The target was the bacterial ribosome hibernation promoting factor.

Target sequence: MSNNPHVINVGLTFRNVEATDAIKSYATEKITHCLEKFVHQDTEAHVVLRVEKNRQIAEVTFHLNGAHFNGKEESADLYAAIDALVDSLGHQLRKHKEKLTSHH

Starting nanobody, numbered sequentially along the chain: QLQLVESGGGLVQAGGSLRLSCTASGFKIVMGWFRQGPGKEREFVASIRYLYGKAYYADSVKGRFTISRDNAKNTLYLQMNSLKSEDTAVYYCAASSVNTLASPKRAQYWGKGTRVTVSS

The two are predicted to dock like this:
């Protein structure tokens, strides 16, 4: 059997944001899809989605291979902030992987 | 709260086909099917990721069963072809907010099941 072998558990926290099923599913799936390209073991990530006045903010923290990762992005709407966060996180993870294979 | 409602079970001859449906709403990122045959534990059949549509199958059904979903209707399907007597079971729809549904312990929500009987 070859169902996804790594469990990725995304914990969500909402601050000043309505926690609809739509945004829970979107954020969880987007972060999960990003992380599963890089993880080789069960992984836990914590995502905060919040609104501060006119700022829509998405943040993430997690550990991978003994390193701590975090990201924060904001946009005019929360779905766009999540997309930006996932793009930024993917970039960070690719650079980290390259750094481990390139000794300088 | 998530409610799961299965339909489409019934009696079918070996070699025949059935299509199961499961309606669901609410928060989930993976949905799937499990089954429980007479005297057996509940076992994984197939699962699908809600947003991206990637599907996974137990080896015993690979090539014969197809899982799919219609996100607009919040409906999960299981097309079962080339049915065998060992496919006789109660089939359960399941859903989860974690990325895998490979074992019953990962399901957060269950339907009440629909019976499939394959006769020779």
């Amino acid at each position: 059997m070859s169902n996804n072998p790594h469990v990725i558990n995304v914990g969500l926290t909402f601050r000043n944001v309505e926690a609809t099923d739509a945004i829970k599913s979107y954020a969880t799936e987007k972060i999960t899809h990003c992380l599963e390209k890089f993880v080789h073991q069960d992984t836990e990530a914590h995502v905060v989605l919040r609104v501060e006045k006119n700022r829509q903010i998405a943040e993430v923290t997690f550990h991978l291979n003994g390193a701590h990762f975090n990201g924060k992005e904001e946009s005019a709407d929360l779905y766009a902030a999540i997309d930006a966060l996932v793009d930024s996180l993917g970039h960070q993870l690719r650079k980290h992987k390259e750094k481990l294979t390139s000794h300088h | 709260q998530l409610q799961l409602v299965e339909s489409g079970g019934g009696l079918v001859q070996a070699g025949g086909s059935l299509r199961l449906s499961c309606t669901a709403s609410g928060f989930k990122i993976v949905m799937g099917w499990f089954r429980q045959g007479p005297g057996k534990e509940r076992e994984f059949v197939a699962s699908i990721r809600y947003l991206y549509g990637k599907a996974y199958y137990a080896d015993s059904v690979k090539g014969r069963f197809t899982i799919s979903r219609d996100n607009a209707k919040n409906t999960l399907y299981l097309q079962m072809n080339s049915l065998k007597s060992e496919d006789t079971a109660v089939y359960y729809c399941a859903a989860s907010s974690v990325n895998t549904l490979a074992s019953p312990k990962r399901a957060q929500y269950w339907g009440k099941g629909t019976r499939v009987t394959v006769s020779s």

All structures and outcomes here were computed, by predicting each complex and scoring its interface, and none was measured.

## Mutant 1: A102V

The replacement A102V, in the binder's CDR3 loop, scored below the starting design. Ala102 had rested against Asn3 in the target's N-terminal loop, whereas the valine mutant could not be placed on the target with confidence. Valine branches close to the backbone, which may have been awkward at this point in CDR3. The starting design remained the parent.

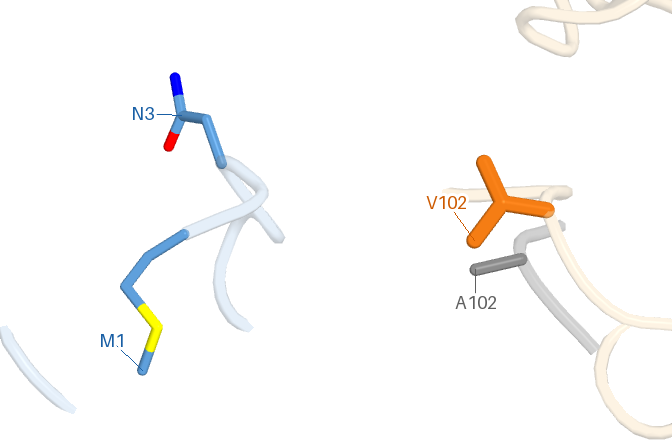
A102V near target Met1 and Asn3, with the old side chain in gray, the new one in orange and target residues in blue. Each close-up shows one of several predicted models, with close polar atoms joined by dashes; the description keeps to bonds found in a majority of the models.

## Mutant 2: I29R

With I29R in CDR1, the modelled interface deteriorated. The parent's Ile29 lay against Thr28 and Glu29 on a target helix. Although arginine can in principle pair with glutamate, the prediction gave no reliable binding arrangement. A long, charged side chain was probably a poor substitute for compact hydrophobic packing, and isoleucine was kept.

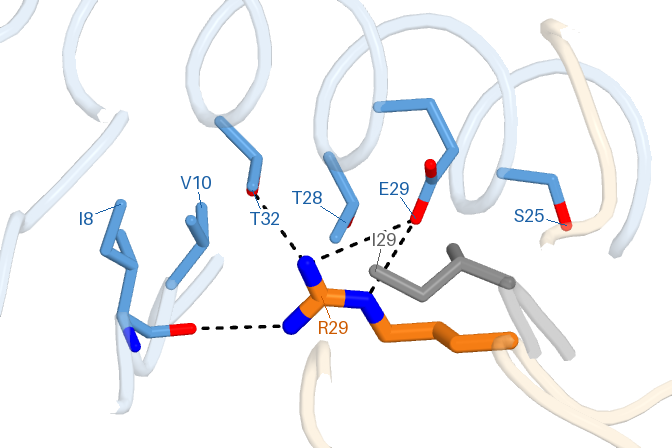
I29R with target Ile8, Val10, Ser25, Thr28, Glu29 and Thr32.

## Mutant 3: Y52S

Y52S, in CDR2, underperformed the parent in silico by a wide margin. The ring of binder Tyr52 had covered Glu29 and His33, a turn apart on the target helix. Serine retains a hydroxyl but has neither the reach nor the flat surface of that ring, and the mutant's placement was uncertain. Lost packing was the likely cause, and Tyr52 stayed.

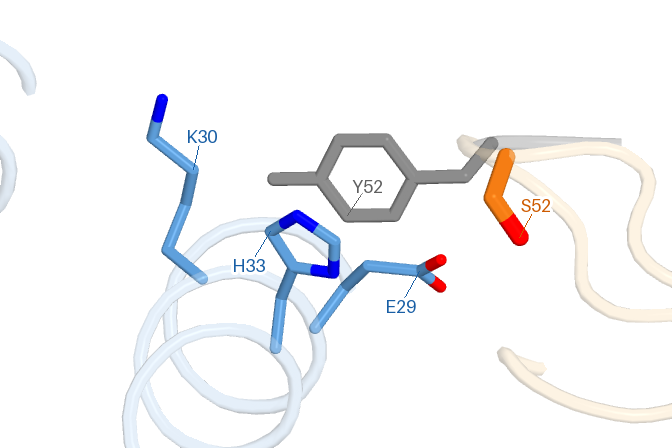
Y52S beside target Glu29, Lys30 and His33.

## Mutant 4: R49K

The CDR2 replacement R49K was far superior to the parent by the score. Arg49 had formed salt bridges with target Glu29 and Glu36, while Lys49 kept only the bridge to Glu36. Its neighbours gained, however: binder Leu51 and Tyr52 made backbone hydrogen bonds to target Glu29, and Tyr52 extended its packing to target Lys30.

One reading is that the smaller charged group released Glu29 to engage the CDR2 backbone, seating the loop better against the helix. A replacement can thus matter through contacts made by other residues. This mutant became the parent.

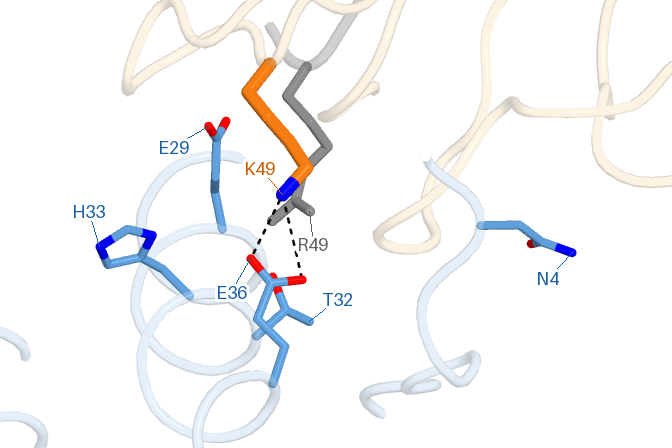
R49K with target Asn4, Glu29, Thr32, His33 and Glu36.

## Mutant 5: R106Q

R106Q, in CDR3, was predicted to be harmful. Arg106 had leaned on Val7 in the target's N-terminal loop, a residue that Gln106 hardly reached. Because valine has no charge, the arginine probably served here through its length and the nonpolar part of its side chain. The parent kept Arg106.

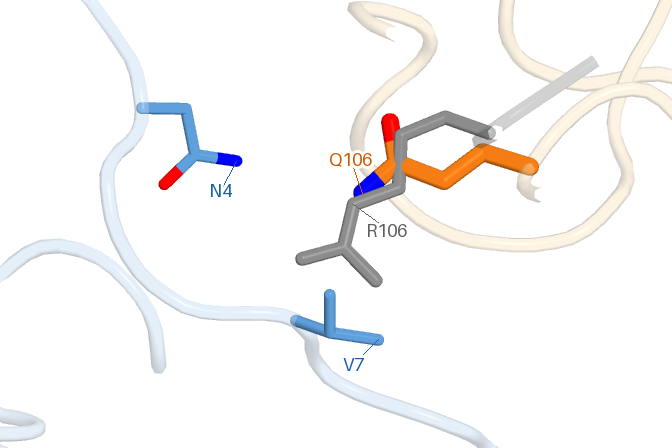
R106Q near target Asn4 and Val7.

## Mutant 6: Y50I

The modelled interface improved with Y50I in CDR2. Both the old tyrosine and the new isoleucine only grazed target Glu29, so direct contacts did not explain the gain. A smaller, nonpolar side chain may have suited the shape of the loop between binder Lys49 and Leu51. Ile50 was carried forward together with Lys49.

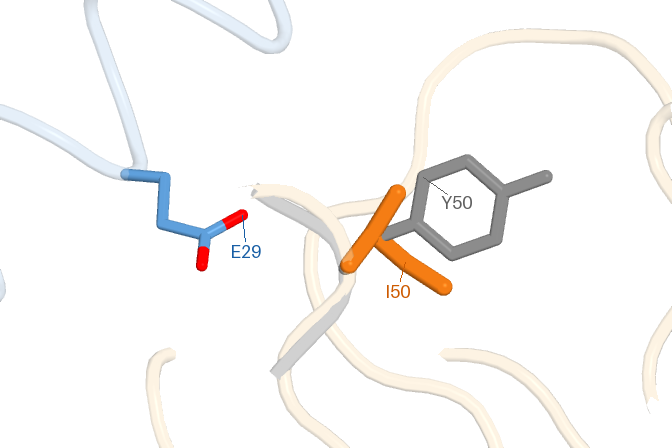
Y50I beside target Glu29.

## Mutant 7: Y52N

Y52N scored far below the new parent. Binder Tyr52 had packed against target Glu29, Lys30 and His33 while making a backbone hydrogen bond to Glu29. With asparagine, no dependable model of the complex emerged. As with serine, a small polar side chain apparently could not stand in for an aromatic ring spread across the helix, and the replacement was dropped.

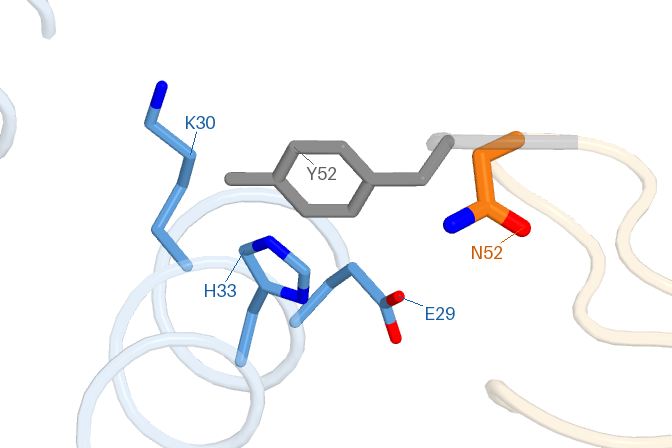
Y52N with target Glu29, Lys30 and His33.

## Mutant 8: A102L

In CDR3, A102L was predicted to be harmless, scoring about level with the parent. Ala102 sat against target Asn4 in this parent, whereas Leu102 made only glancing contact with Asn4 and Pro5. Since leucine is larger than valine, size alone could not account for the earlier A102V result; branching next to the backbone remained a possible reason, although the parents differed. With no gain from leucine, Ala102 stayed.

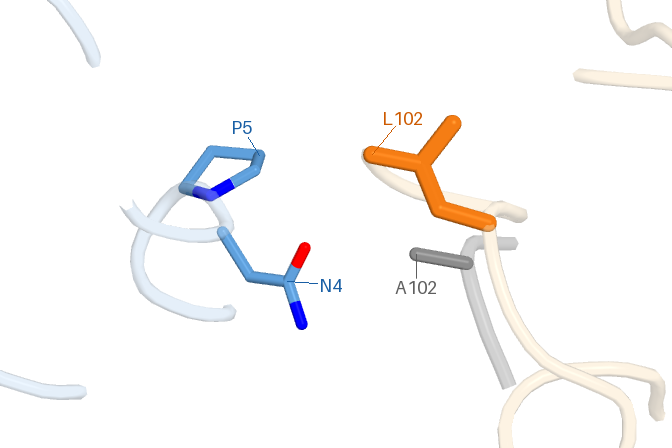
A102L near target Asn4 and Pro5.

## Mutant 9: I29N

The I29N mutant was far inferior to the parent by the score. Binder Ile29 had nestled among Ser25, Thr28 and Glu29 of the target helix, and with asparagine the binding arrangement became uncertain. Asparagine is close to isoleucine in size but polar, which suggested that hydrophobic character mattered here. Even polar target residues offer carbon atoms for a nonpolar side chain to lie against. Ile29 was retained.

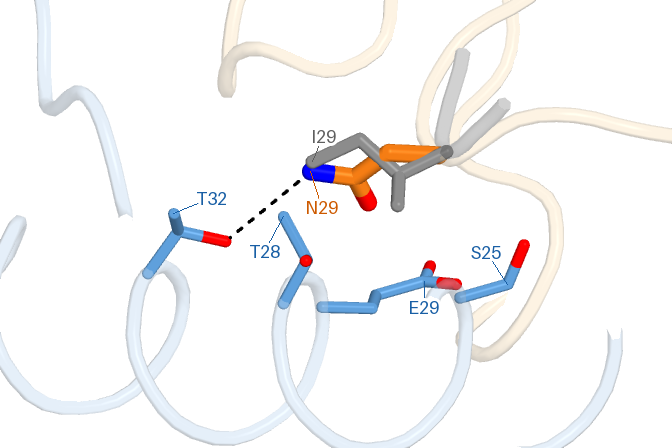
I29N with target Ser25, Thr28, Glu29 and Thr32.

## Mutant 10: I50T

With I50T in CDR2, the modelled interface deteriorated sharply. Ile50 had only brushed target Glu29, while Thr50 formed a hydrogen bond to it, so the contacts alone did not account for the loss. The hydroxyl may have disturbed the way Glu29 met the neighbouring binder backbone, or cost more to remove from water than the bond returned. An added hydrogen bond was no guarantee of a better design, and Ile50 remained.

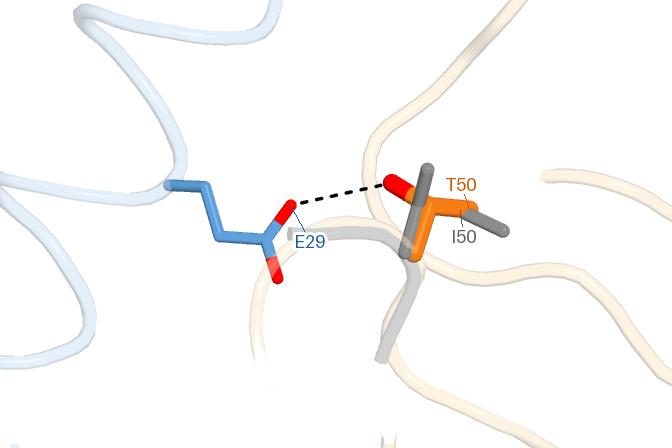
I50T beside target Glu29.

## Mutant 11: F27K

F27K, in CDR1, was predicted to be very harmful. The Phe27 ring had lain across target Lys24, Ser25 and Thr28, and the lysine mutant found no convincing position on the target. The replacement removed a broad hydrophobic face and may also have brought a positive charge too near target Lys24. The parent was unchanged.

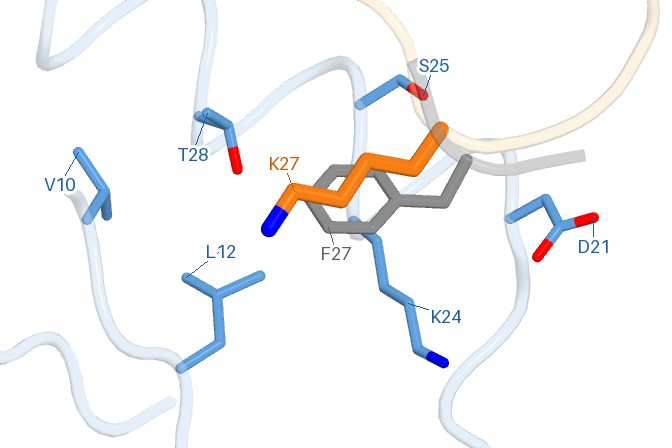
F27K with target Val10, Leu12, Asp21, Lys24, Ser25 and Thr28.

## Mutant 12: F27S

The F27S mutant greatly underperformed the parent in silico. Without the ring that had covered target Lys24, Ser25 and Thr28, the complex could not be modelled reliably. Serine is uncharged, so repulsion could not explain both results at this position. Their shared feature, and the likelier cause, was the loss of a large nonpolar surface. Phe27 was kept.

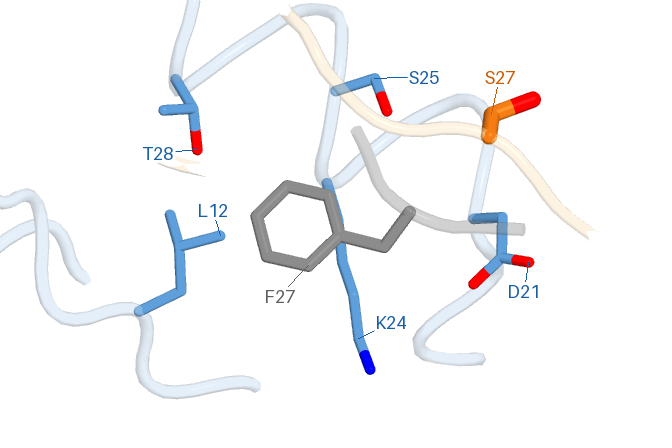
F27S with target Leu12, Asp21, Lys24, Ser25 and Thr28.

## Mutant 13: K28S

K28S, in CDR1, scored below the parent. The backbone hydrogen bond from this position to target Ser25 survived, and binder Phe27 even gained contact with target Asp21. These contacts left the decline unexplained. Lysine may have contributed through longer-range electrostatics or the conformation of the loop, and it stayed in the parent.

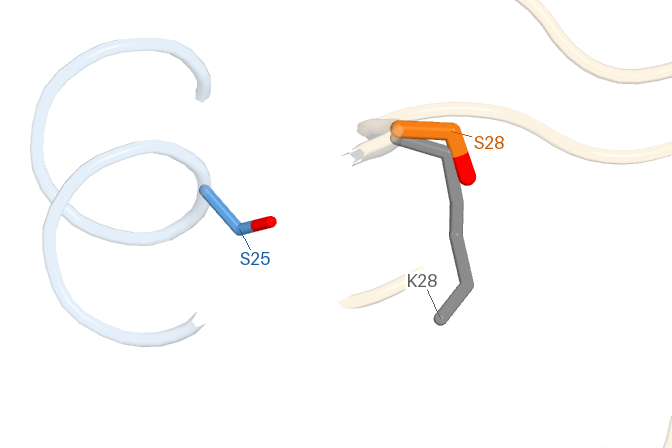
K28S beside target Ser25.

## Mutant 14: I29Y

The modelled interface deteriorated greatly with I29Y. Isoleucine had fitted against target Ser25, Thr28 and Glu29, but tyrosine left the binder's placement in doubt. Its long, rigid ring was probably too bulky for the site. Taken with the arginine and asparagine mutants, this pointed to a need for both modest size and nonpolar character, and Ile29 was retained.

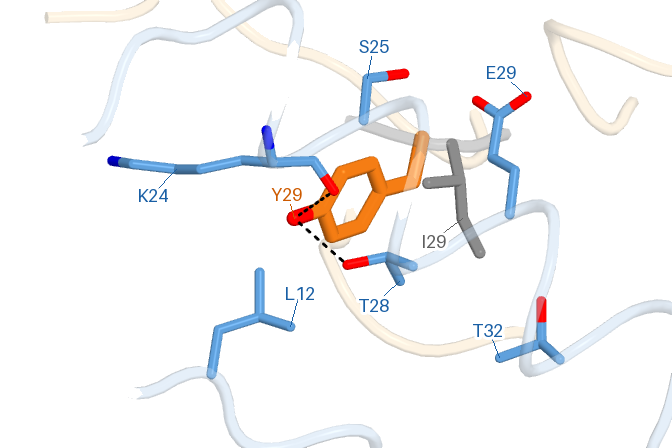
I29Y with target Leu12, Lys24, Ser25, Thr28, Glu29 and Thr32.

## Mutant 15: V98I

V98I, in CDR3, was neither superior nor inferior by the score. Val98 had packed against target Val7 and Asn9, where the N-terminal loop runs into a strand. Ile98 touched Val7, Ile8 and Asn9 only lightly. The site seemed to accept a slightly larger branched side chain without profiting from the extra carbon, so the parent kept Val98.

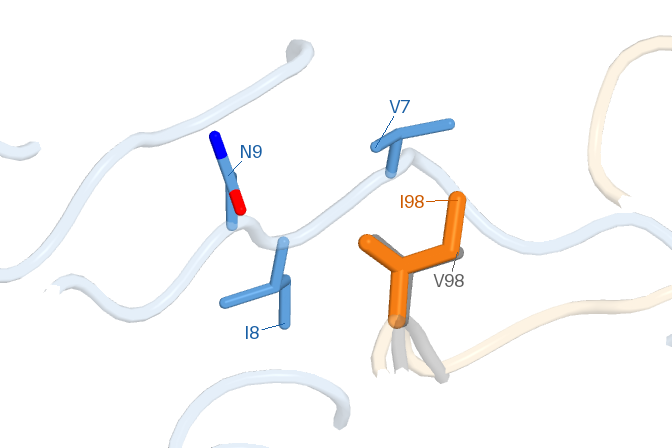
V98I near target Val7, Ile8 and Asn9.

## Mutant 16: S97Q

The CDR3 replacement S97Q outperformed the parent in silico. Serine and glutamine alike made only marginal contact with target Thr28, so the contacts offered no clear reason. The longer polar side chain might have supported CDR3 from within the binder, but that was only a possibility. Gln97 was carried forward.

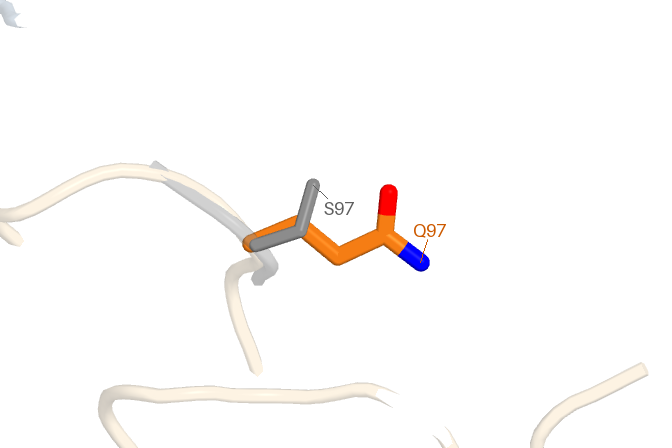
S97Q, with no target residue close enough to be drawn.

## The final design and what the predictions favored

The best design combined R49K, Y50I and S97Q. It scored far above the start, and its interface was predicted with confidence.

Final sequence: QLQLVESGGGLVQAGGSLRLSCTASGFKIVMGWFRQGPGKEREFVASIKILYGKAYYADSVKGRFTISRDNAKNTLYLQMNSLKSEDTAVYYCAASQVNTLASPKRAQYWGKGTRVTVSS

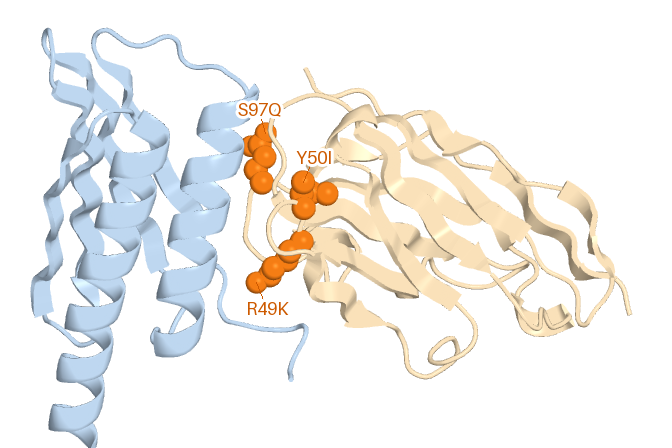
The whole final complex, with the target in pale blue, the binder in pale orange and side chains that differ from the start as orange spheres.

The predictions favored a binder that held the target helix with CDR1 and CDR2. In CDR1, this meant a large nonpolar ring, Phe27, over target Asp21, Lys24, Ser25 and Thr28, and a compact hydrophobic side chain, Ile29, beside it. Lysine was preferred to serine at binder position 28, although its hydrogen bond came from the backbone.

In CDR2, lysine was preferred to arginine at position 49 and paired with target Glu36. Target Glu29 received backbone hydrogen bonds from binder Ile50, Leu51 and Tyr52. Position 50 did best with an aliphatic side chain, Leu51 lay against target Tyr26, Glu29 and Lys30, and position 52 favored an aromatic ring reaching target Lys30 and His33.

CDR3 mainly engaged the target's N-terminal segment. Valine or isoleucine suited position 98, alanine or leucine suited position 102, and the long Arg106 reached target Val7. Glutamine was favored over serine at position 97 for no evident reason. Binder Asn99 hydrogen-bonded to target Glu36 and the backbone of His6 and Ile8, and binder Thr100 to the backbone of target Asn3, but neither was varied.

Above all, the predictions argued against removing the rings at binder positions 27 and 52, placing polar, charged or bulky side chains at 29, and using threonine at 50. Valine at 102 and glutamine at 106 carried smaller but clear predicted costs.